# Side-chain swaps in a minibinder against a Bermanella histidine kinase

The binder covered a largely acidic surface of a signal transduction histidine kinase from Bermanella, formed by a stretch of helix and neighbouring strands and loops, with aromatic side chains among the carboxylates.

Target sequence: MAFDDSILISGQLHDIKNQIQALLSDQHDLNEAIDHAHPARPIVEKLNLHGQGLKQRVVELLSILKLQHSGFKPCMEEHWLSDTLEPIINDYTQIHDVSVDLEIDEDFNSFYDDQLLSLAVRNALSNADQAGATNVKIFVEEYDDGHWRLFFIDNGPGFNDSVLNQTQFIPQGTDHGLGLYLIQQVMKLHKRKDNIGFIELGNHEQGGAQLSLVFP

Starting binder, 93 residues: SLAERWDPEDRTRAGRKIFRLLARELLFEWYVRREGSDSRSDFYRYVRRVDPDDPALTADFQDFLRDNGLDPADFGDNPFARAVRSHRRIALQ

The predicted pose of the binder on its target:
């Protein structure tokens, strides 16, 4: 089972994504058409919440299919990390009630696939947000051999032990979506010398989940 | 020229990119003048070993900026260390 099934599934997911976008557009029009005090306002807000959730799951699935395609090659180029992260953070925090403390030297440069890292970062922010965090701190640690780590520390409840003990983050059920699995797949594509990128999970001593993306 | 396009007050991504590229070129030119070599291979070897926090080198680079008609204050804190670290990350690839 192979390439043709992946193309068919991808085509269906694109169609579903387009229909969800149309529903969100209709929800927006409805939101603009009713009074502030209309008794349906809580329902209209729920439609937005559910539609955005469905769209995110479809985008996650499309991303996984793309990353697992045998012909996929990452575009490893030099980027300044703050230039990659700032637009993602600005876009995310405009829509969601979460703040981000970005503590990255504006001159920090490295080699990575800008689009793949952007995808991983959006999923890291979404994971913290959906877990109930209201703040995420993002920073970098550099090492003398050239490897580096991108940390996400939130103020949520932390990871439970079943998540912390996973090594493959294989998608099962619908509770946590595909976010950690997708991030792991992105990191596996980031290779340098004889080493492969990976993720590490933990709980911060002051509370909250800690995710690190380890770049080789 | 990058120096002609650079506006130290422009804090947008485009302005920051011009600054980063200018600082990079200036560090290599500083190296060439100081060491008498225009070898990129020698430069990357040097950048991997140099102490980015060396106060004498920091001062020497600031003098180099002034000699080229540039105000070191426009480059923020410690432009030598910032440029060295940026080049070092390239060299370690």

All structures and outcomes described here were computed, and none was measured. Each mutant was made from, and compared with, the best design up to that point, called the template.

## S39D

Binder Ser39 lay in a loop and had no stable contact with the target. The S39D mutant was predicted to perform better than the starting design and became the template. Asp39 made no stable contact either, so the interface contacts did not explain the gain.

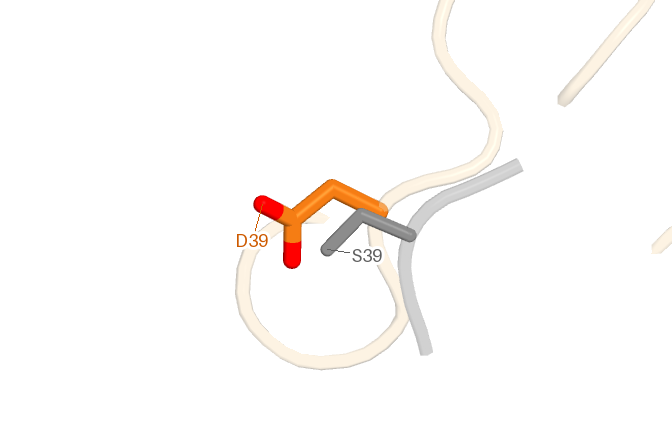
S39D, with no target residue near enough to draw; close-ups show the old side chain in gray, the new one in orange and target residues in blue. In every panel, a dashed line is a polar contact in that particular model; the text goes by what most predictions agree on, which may be fewer bonds.

## R16Q

Arg16, in binder helix 1, formed salt bridges with target Asp83 and Glu86. Carrying R16Q, the binder was predicted to bind far worse than the template. Gln16 held no lasting contact, and the backbone hydrogen bond from binder Ser86 to target Asn109 also disappeared. Glutamine is polar but shorter and uncharged, and probably could not replace a cation beside these carboxylates.

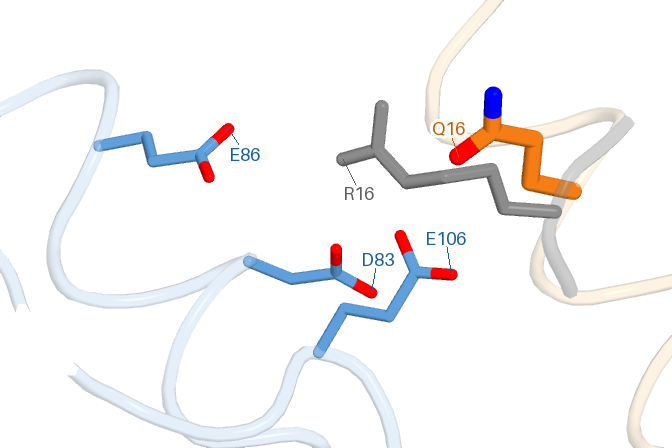
R16Q with target Asp83, Glu86 and Glu106.

## R16E

This swap reversed the charge of the same arginine, the partner of target Asp83 and Glu86. It greatly reduced predicted affinity, and the mutant could not be placed on the target with confidence. Repulsion between carboxylates was plausible, although the glutamine result suggested that losing the arginine was costly in itself.

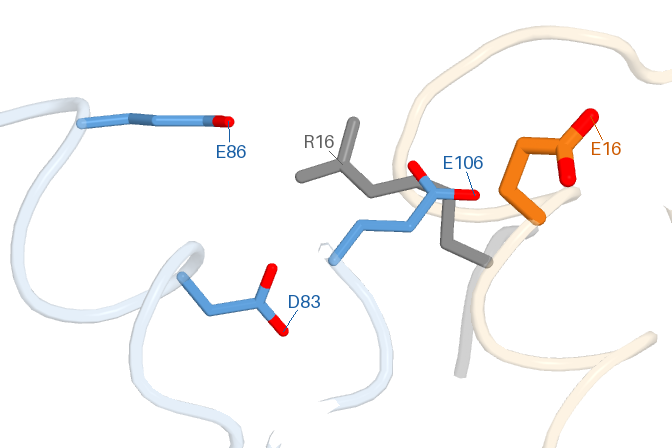
R16E overlaid on the template's pose, with target Asp83, Glu86 and Glu106.

## R89Q

Arg89, in binder helix 4, lay against target Phe108 and Asn109, hydrogen-bonded to Asn109 and the Asp107 backbone, and formed a salt bridge with Glu142. The predicted outcome of R89Q was a large loss of affinity. No reliable binding pose emerged. Glutamine presumably lacked the reach and charge that let arginine combine packing, hydrogen bonding and ion pairing.

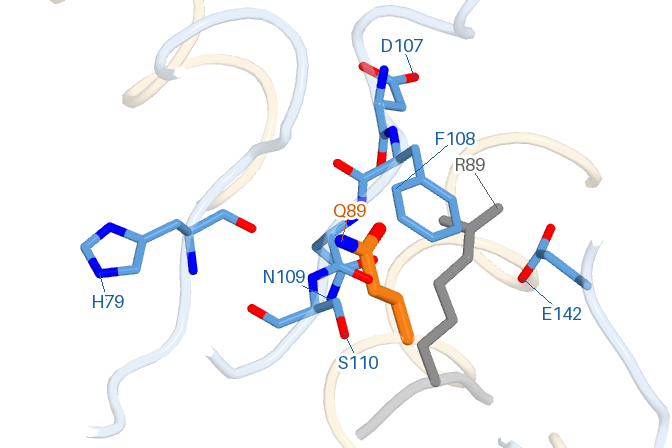
R89Q overlaid on the template's pose, with target His79, Asp107, Phe108, Asn109, Ser110 and Glu142.

## L92E

Leu92, at the end of binder helix 4, rested on target Gly146 and made a backbone hydrogen bond to Arg192. With L92E, the modelled complex seemed much more loosely bound. Glu92 formed a salt bridge with target Arg192, and binder Arg82 gained one with Asp105, but the leucine's contacts were lost, as was the backbone bond from binder Ser86 to Asn109. The new ion pairs apparently did not compensate, perhaps because a carboxylate was poorly suited to a spot close to target Asp144 and Asp145.

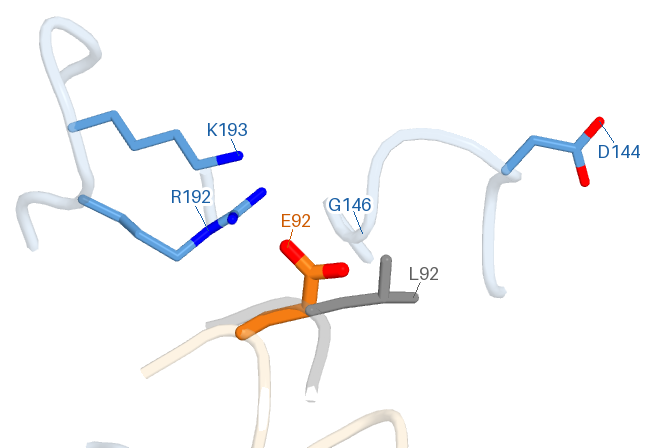
L92E with target Asp144, Gly146, Arg192 and Lys193.

## R24E

Arg24, in binder helix 1, paired with target Glu78 and lay against Trp80. Much weaker binding was computed for R24E. The prediction gave no trustworthy pose. The swap probably removed both the attraction to Glu78 and the favorable contact that a long cationic side chain can make with a tryptophan ring.

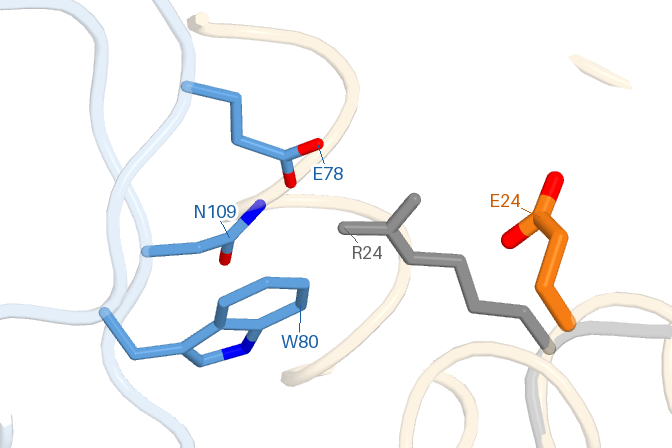
R24E overlaid on the template's pose, with target Glu78, Trp80 and Asn109.

## R20K

In the template, Arg20 of binder helix 1 contacted target Trp80, formed salt bridges with Asp83 and Asp107, and hydrogen-bonded to the Glu106 backbone. The R20K mutant was predicted to perform far worse against the target. Lys20 kept these contacts except for the bridge to Asp107. Elsewhere, binder Arg13 paired with target Asp114 and binder Lys17 bonded to the Glu78 backbone, while binder Ser86 lost its backbone bond to Asn109. Charge alone seemed insufficient here, since arginine's broad guanidinium group can span acceptors that lysine's amine cannot reach at once.

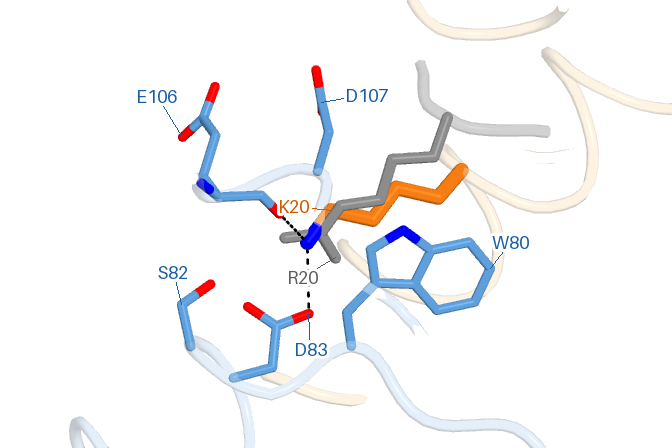
R20K with target Trp80, Ser82, Asp83, Glu106 and Asp107.

## R13K

Arg13, in binder helix 1, sat against target Asp83. Carrying R13K, the binder was expected to bind much less well than the template. Lys13 hydrogen-bonded to target Ser82, formed salt bridges with Asp83 and Glu86, and leaned on Glu86. Binder Lys17 also paired with Asp83, but binder Arg16 lost its bridges to Asp83 and Glu86, and binder Arg20 left Trp80 and gained packing and a salt bridge with Glu106. The lysine's new contacts thus appeared to come at the expense of a better arrangement along the helix.

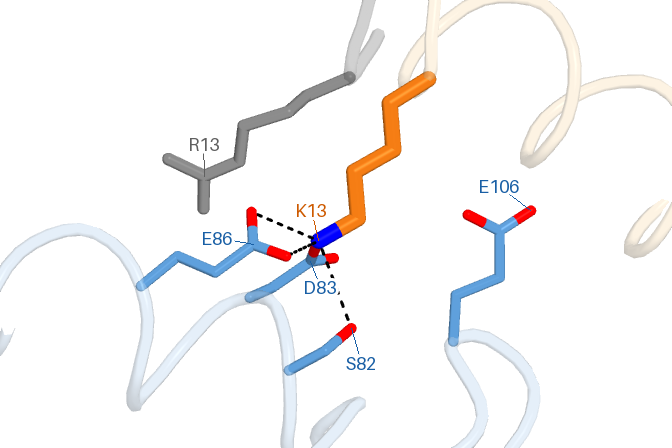
R13K with the template overlaid on the new pose, showing target Ser82, Asp83, Glu86 and Glu106.

## I90A

Ile90, in binder helix 4, made a hydrophobic contact with target Phe111. The I90A swap sharply reduced predicted affinity. Ala90 only grazed target Glu78, Asn109 and Phe111. Binder Arg13 gained a salt bridge with Asp114, while binder Arg16 lost its bridge to Glu86. A methyl group was probably too small to cover the aromatic ring.

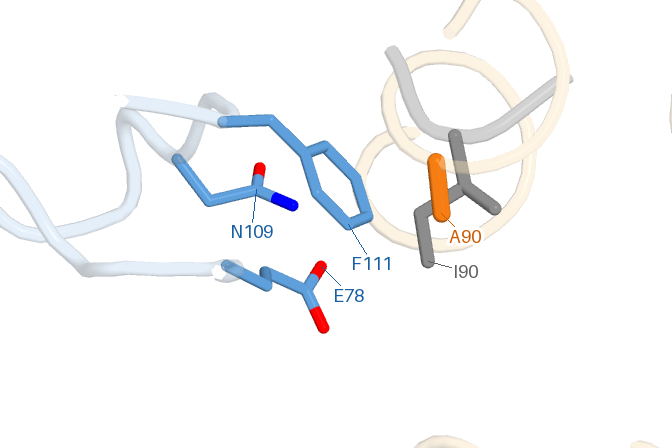
I90A with target Glu78, Asn109 and Phe111.

## A23R

Ala23, in binder helix 1, had no persistent contact with the target. For A23R, the prediction was a gain of affinity, and this mutant, which retained S39D, became the template. Arg23 formed a salt bridge with target Asp107. In addition, binder Arg82 paired with Asp105, and binder Ser86 made a further hydrogen bond to Asn109. The long cation likely helped by reaching an acidic loop that alanine could not, without giving up an existing contact.

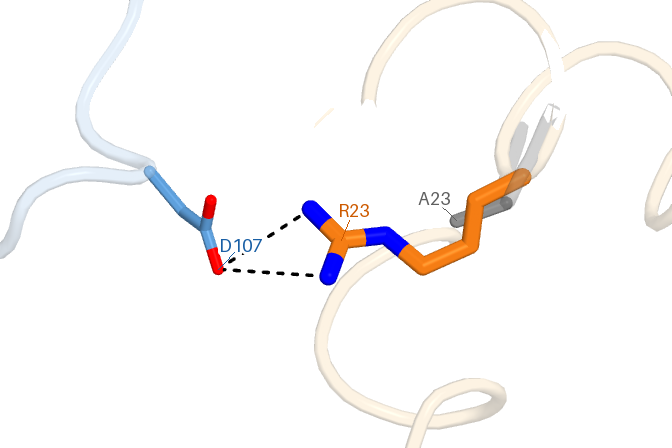
A23R with target Asp107.

## S86L

Binder Ser86, in helix 4, hydrogen-bonded to target Asn109 through both its backbone and its side chain. With S86L, the complex was predicted to be far more loosely bound. Leu86 kept the backbone bond and lay against target Asp107, but the side-chain bond was gone, and binder Lys17 lost contact with Trp80. A bulky nonpolar group probably fitted this polar site less well than a small hydroxyl.

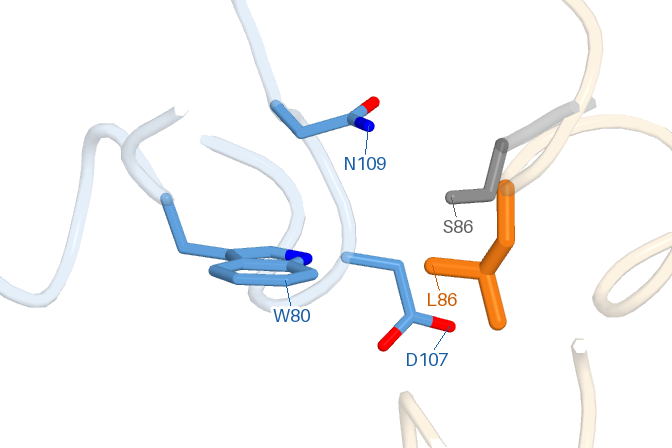
S86L with target Trp80, Asp107 and Asn109.

## F19R

Phe19, in binder helix 1, did not consistently touch the target. Computed binding was essentially unaltered by F19R, and the template was kept. Arg19 did form a salt bridge with target Glu106. An exposed ion pair may gain little over leaving both charges in water, which could explain the lack of benefit.

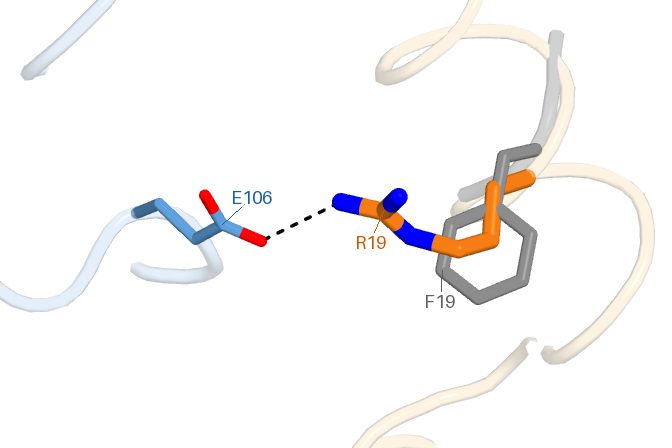
F19R with target Glu106.

## R24E with Arg23 present

The charge at binder position 24 was reversed again, now in the template carrying A23R, where Arg24 still engaged target Glu78 and Trp80. The mutant was predicted to perform far worse than this template. The binder adopted a different pose, in which Glu24 had no stable target contact. The neighbouring Arg23 apparently could not stand in for Arg24.

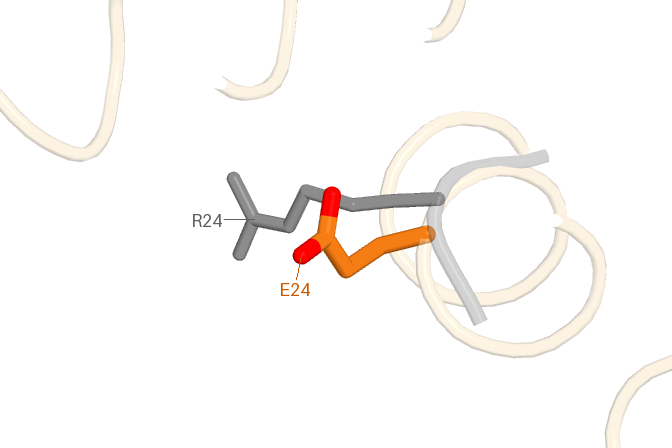
R24E with the template overlaid on the new pose, and no target residue near enough to draw.

## V32A

Val32, further along binder helix 1, made no sustained contact with the target. Carrying V32A, the binder was predicted to bind much like the template, and the swap was not retained. Ala32 also stayed clear of the target, consistent with a position outside the interface.

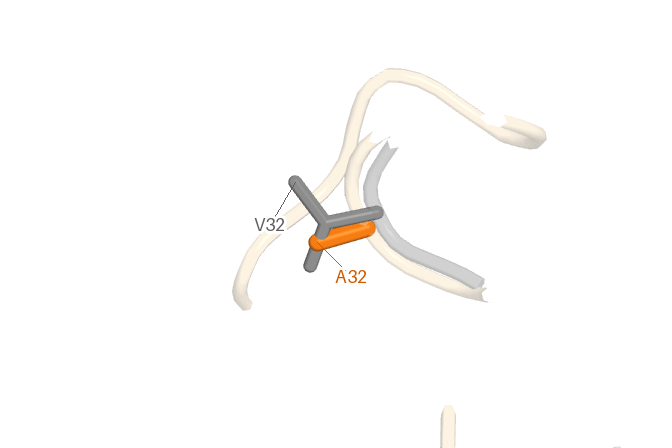
V32A, with no target residue near enough to draw.

## Q93N

Gln93, the binder's C-terminal residue, rested against target Phe111. The Q93N swap was about neutral for predicted affinity and was not carried forward. Asn93 preserved the contact with Phe111, suggesting that the shorter amide served equally well.

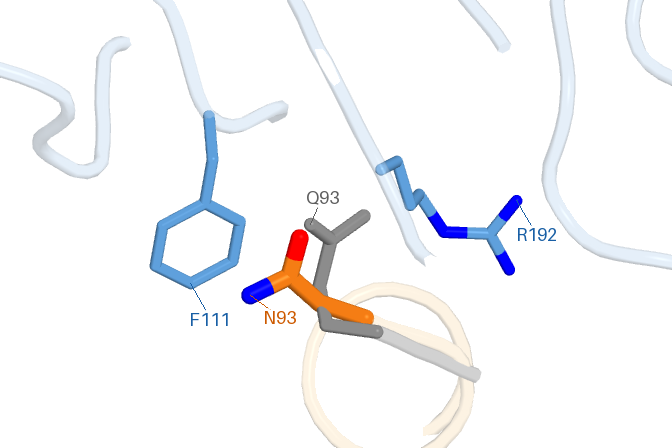
Q93N with target Phe111 and Arg192.

## R24V

This swap put a small, branched hydrophobic residue in place of binder Arg24, the partner of target Glu78 and Trp80. The predicted outcome was a large loss of affinity. No dependable pose was obtained. Because uncharged valine was also costly, repulsion alone was unlikely to explain the glutamate results, and the position seemed to need arginine's length and positive charge.

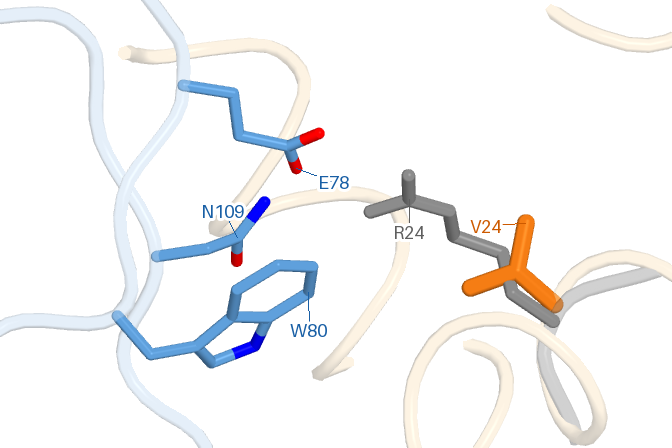
R24V overlaid on the template's pose, with target Glu78, Trp80 and Asn109.

## R13E

In the template, binder Arg13 lay against target Asp83 and Pro87. With R13E, the modelled complex seemed more loosely bound, and the swap was dropped. Glu13 still touched Asp83, bringing like charges close together, and no longer contacted Pro87. Repulsion probably contributed, but lysine had caused a larger loss in the earlier template, so arginine's shape likely mattered as well as its charge.

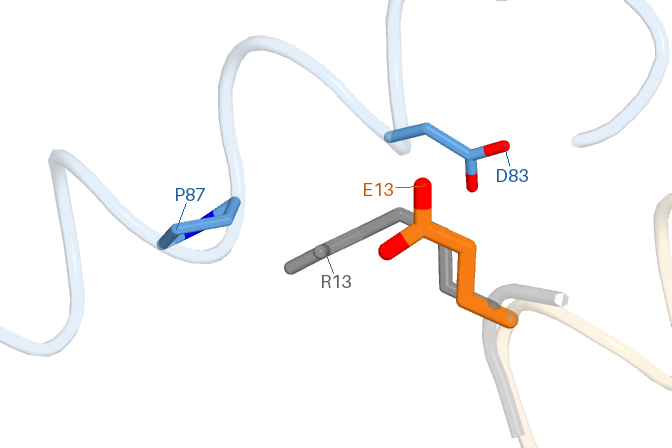
R13E with target Asp83 and Pro87.

## The final design and what the target favored

The best design overall was S39D+A23R. It was predicted to bind far better than the starting binder, with a confidently modelled interface.

Final sequence: SLAERWDPEDRTRAGRKIFRLLRRELLFEWYVRREGSDDRSDFYRYVRRVDPDDPALTADFQDFLRDNGLDPADFGDNPFARAVRSHRRIALQ

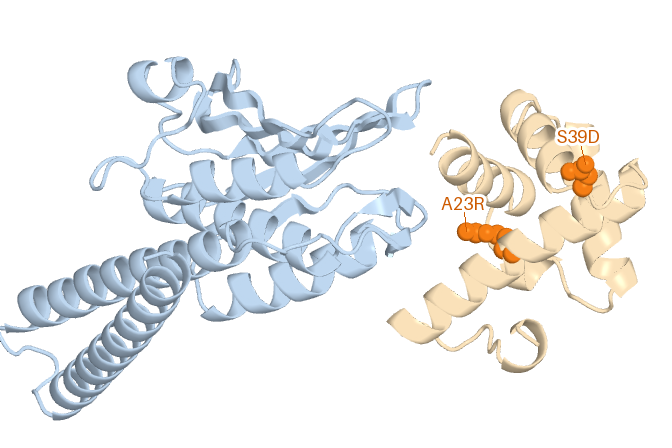
The final complex, with the target in pale blue, the binder in pale orange and the changed side chains as orange spheres.

The predictions favored an arginine-rich face on binder helix 1. Arg16 paired with target Asp83 and Glu86, Arg20 linked Trp80 with Asp83 and Asp107, Arg24 engaged Glu78 and Trp80, and Arg13 lay against Asp83 and Pro87. Adding Arg23 opposite Asp107 improved predicted binding. Binder Lys17 and Leu21 also contacted Trp80, but were not varied.

On binder helix 4, the predictions favored a small hydrogen-bonding residue at position 86 facing target Asn109, arginine at 89 reaching Glu142, a sizeable hydrophobic side chain at 90 against Phe111, and leucine over glutamate at 92 beside Gly146. Binder positions 19, 32 and 93 tolerated the swaps tried, and aspartate was preferred at 39 for reasons the contacts did not reveal.

The changes to avoid, according to the predictions, were neutral or acidic replacements for the interface arginines tested, lysine at binder positions 13 or 20, leucine at 86, alanine at 90 and glutamate at 92. A new salt bridge did not by itself ensure a predicted gain, and mutants that acquired one while losing established contacts fared worse.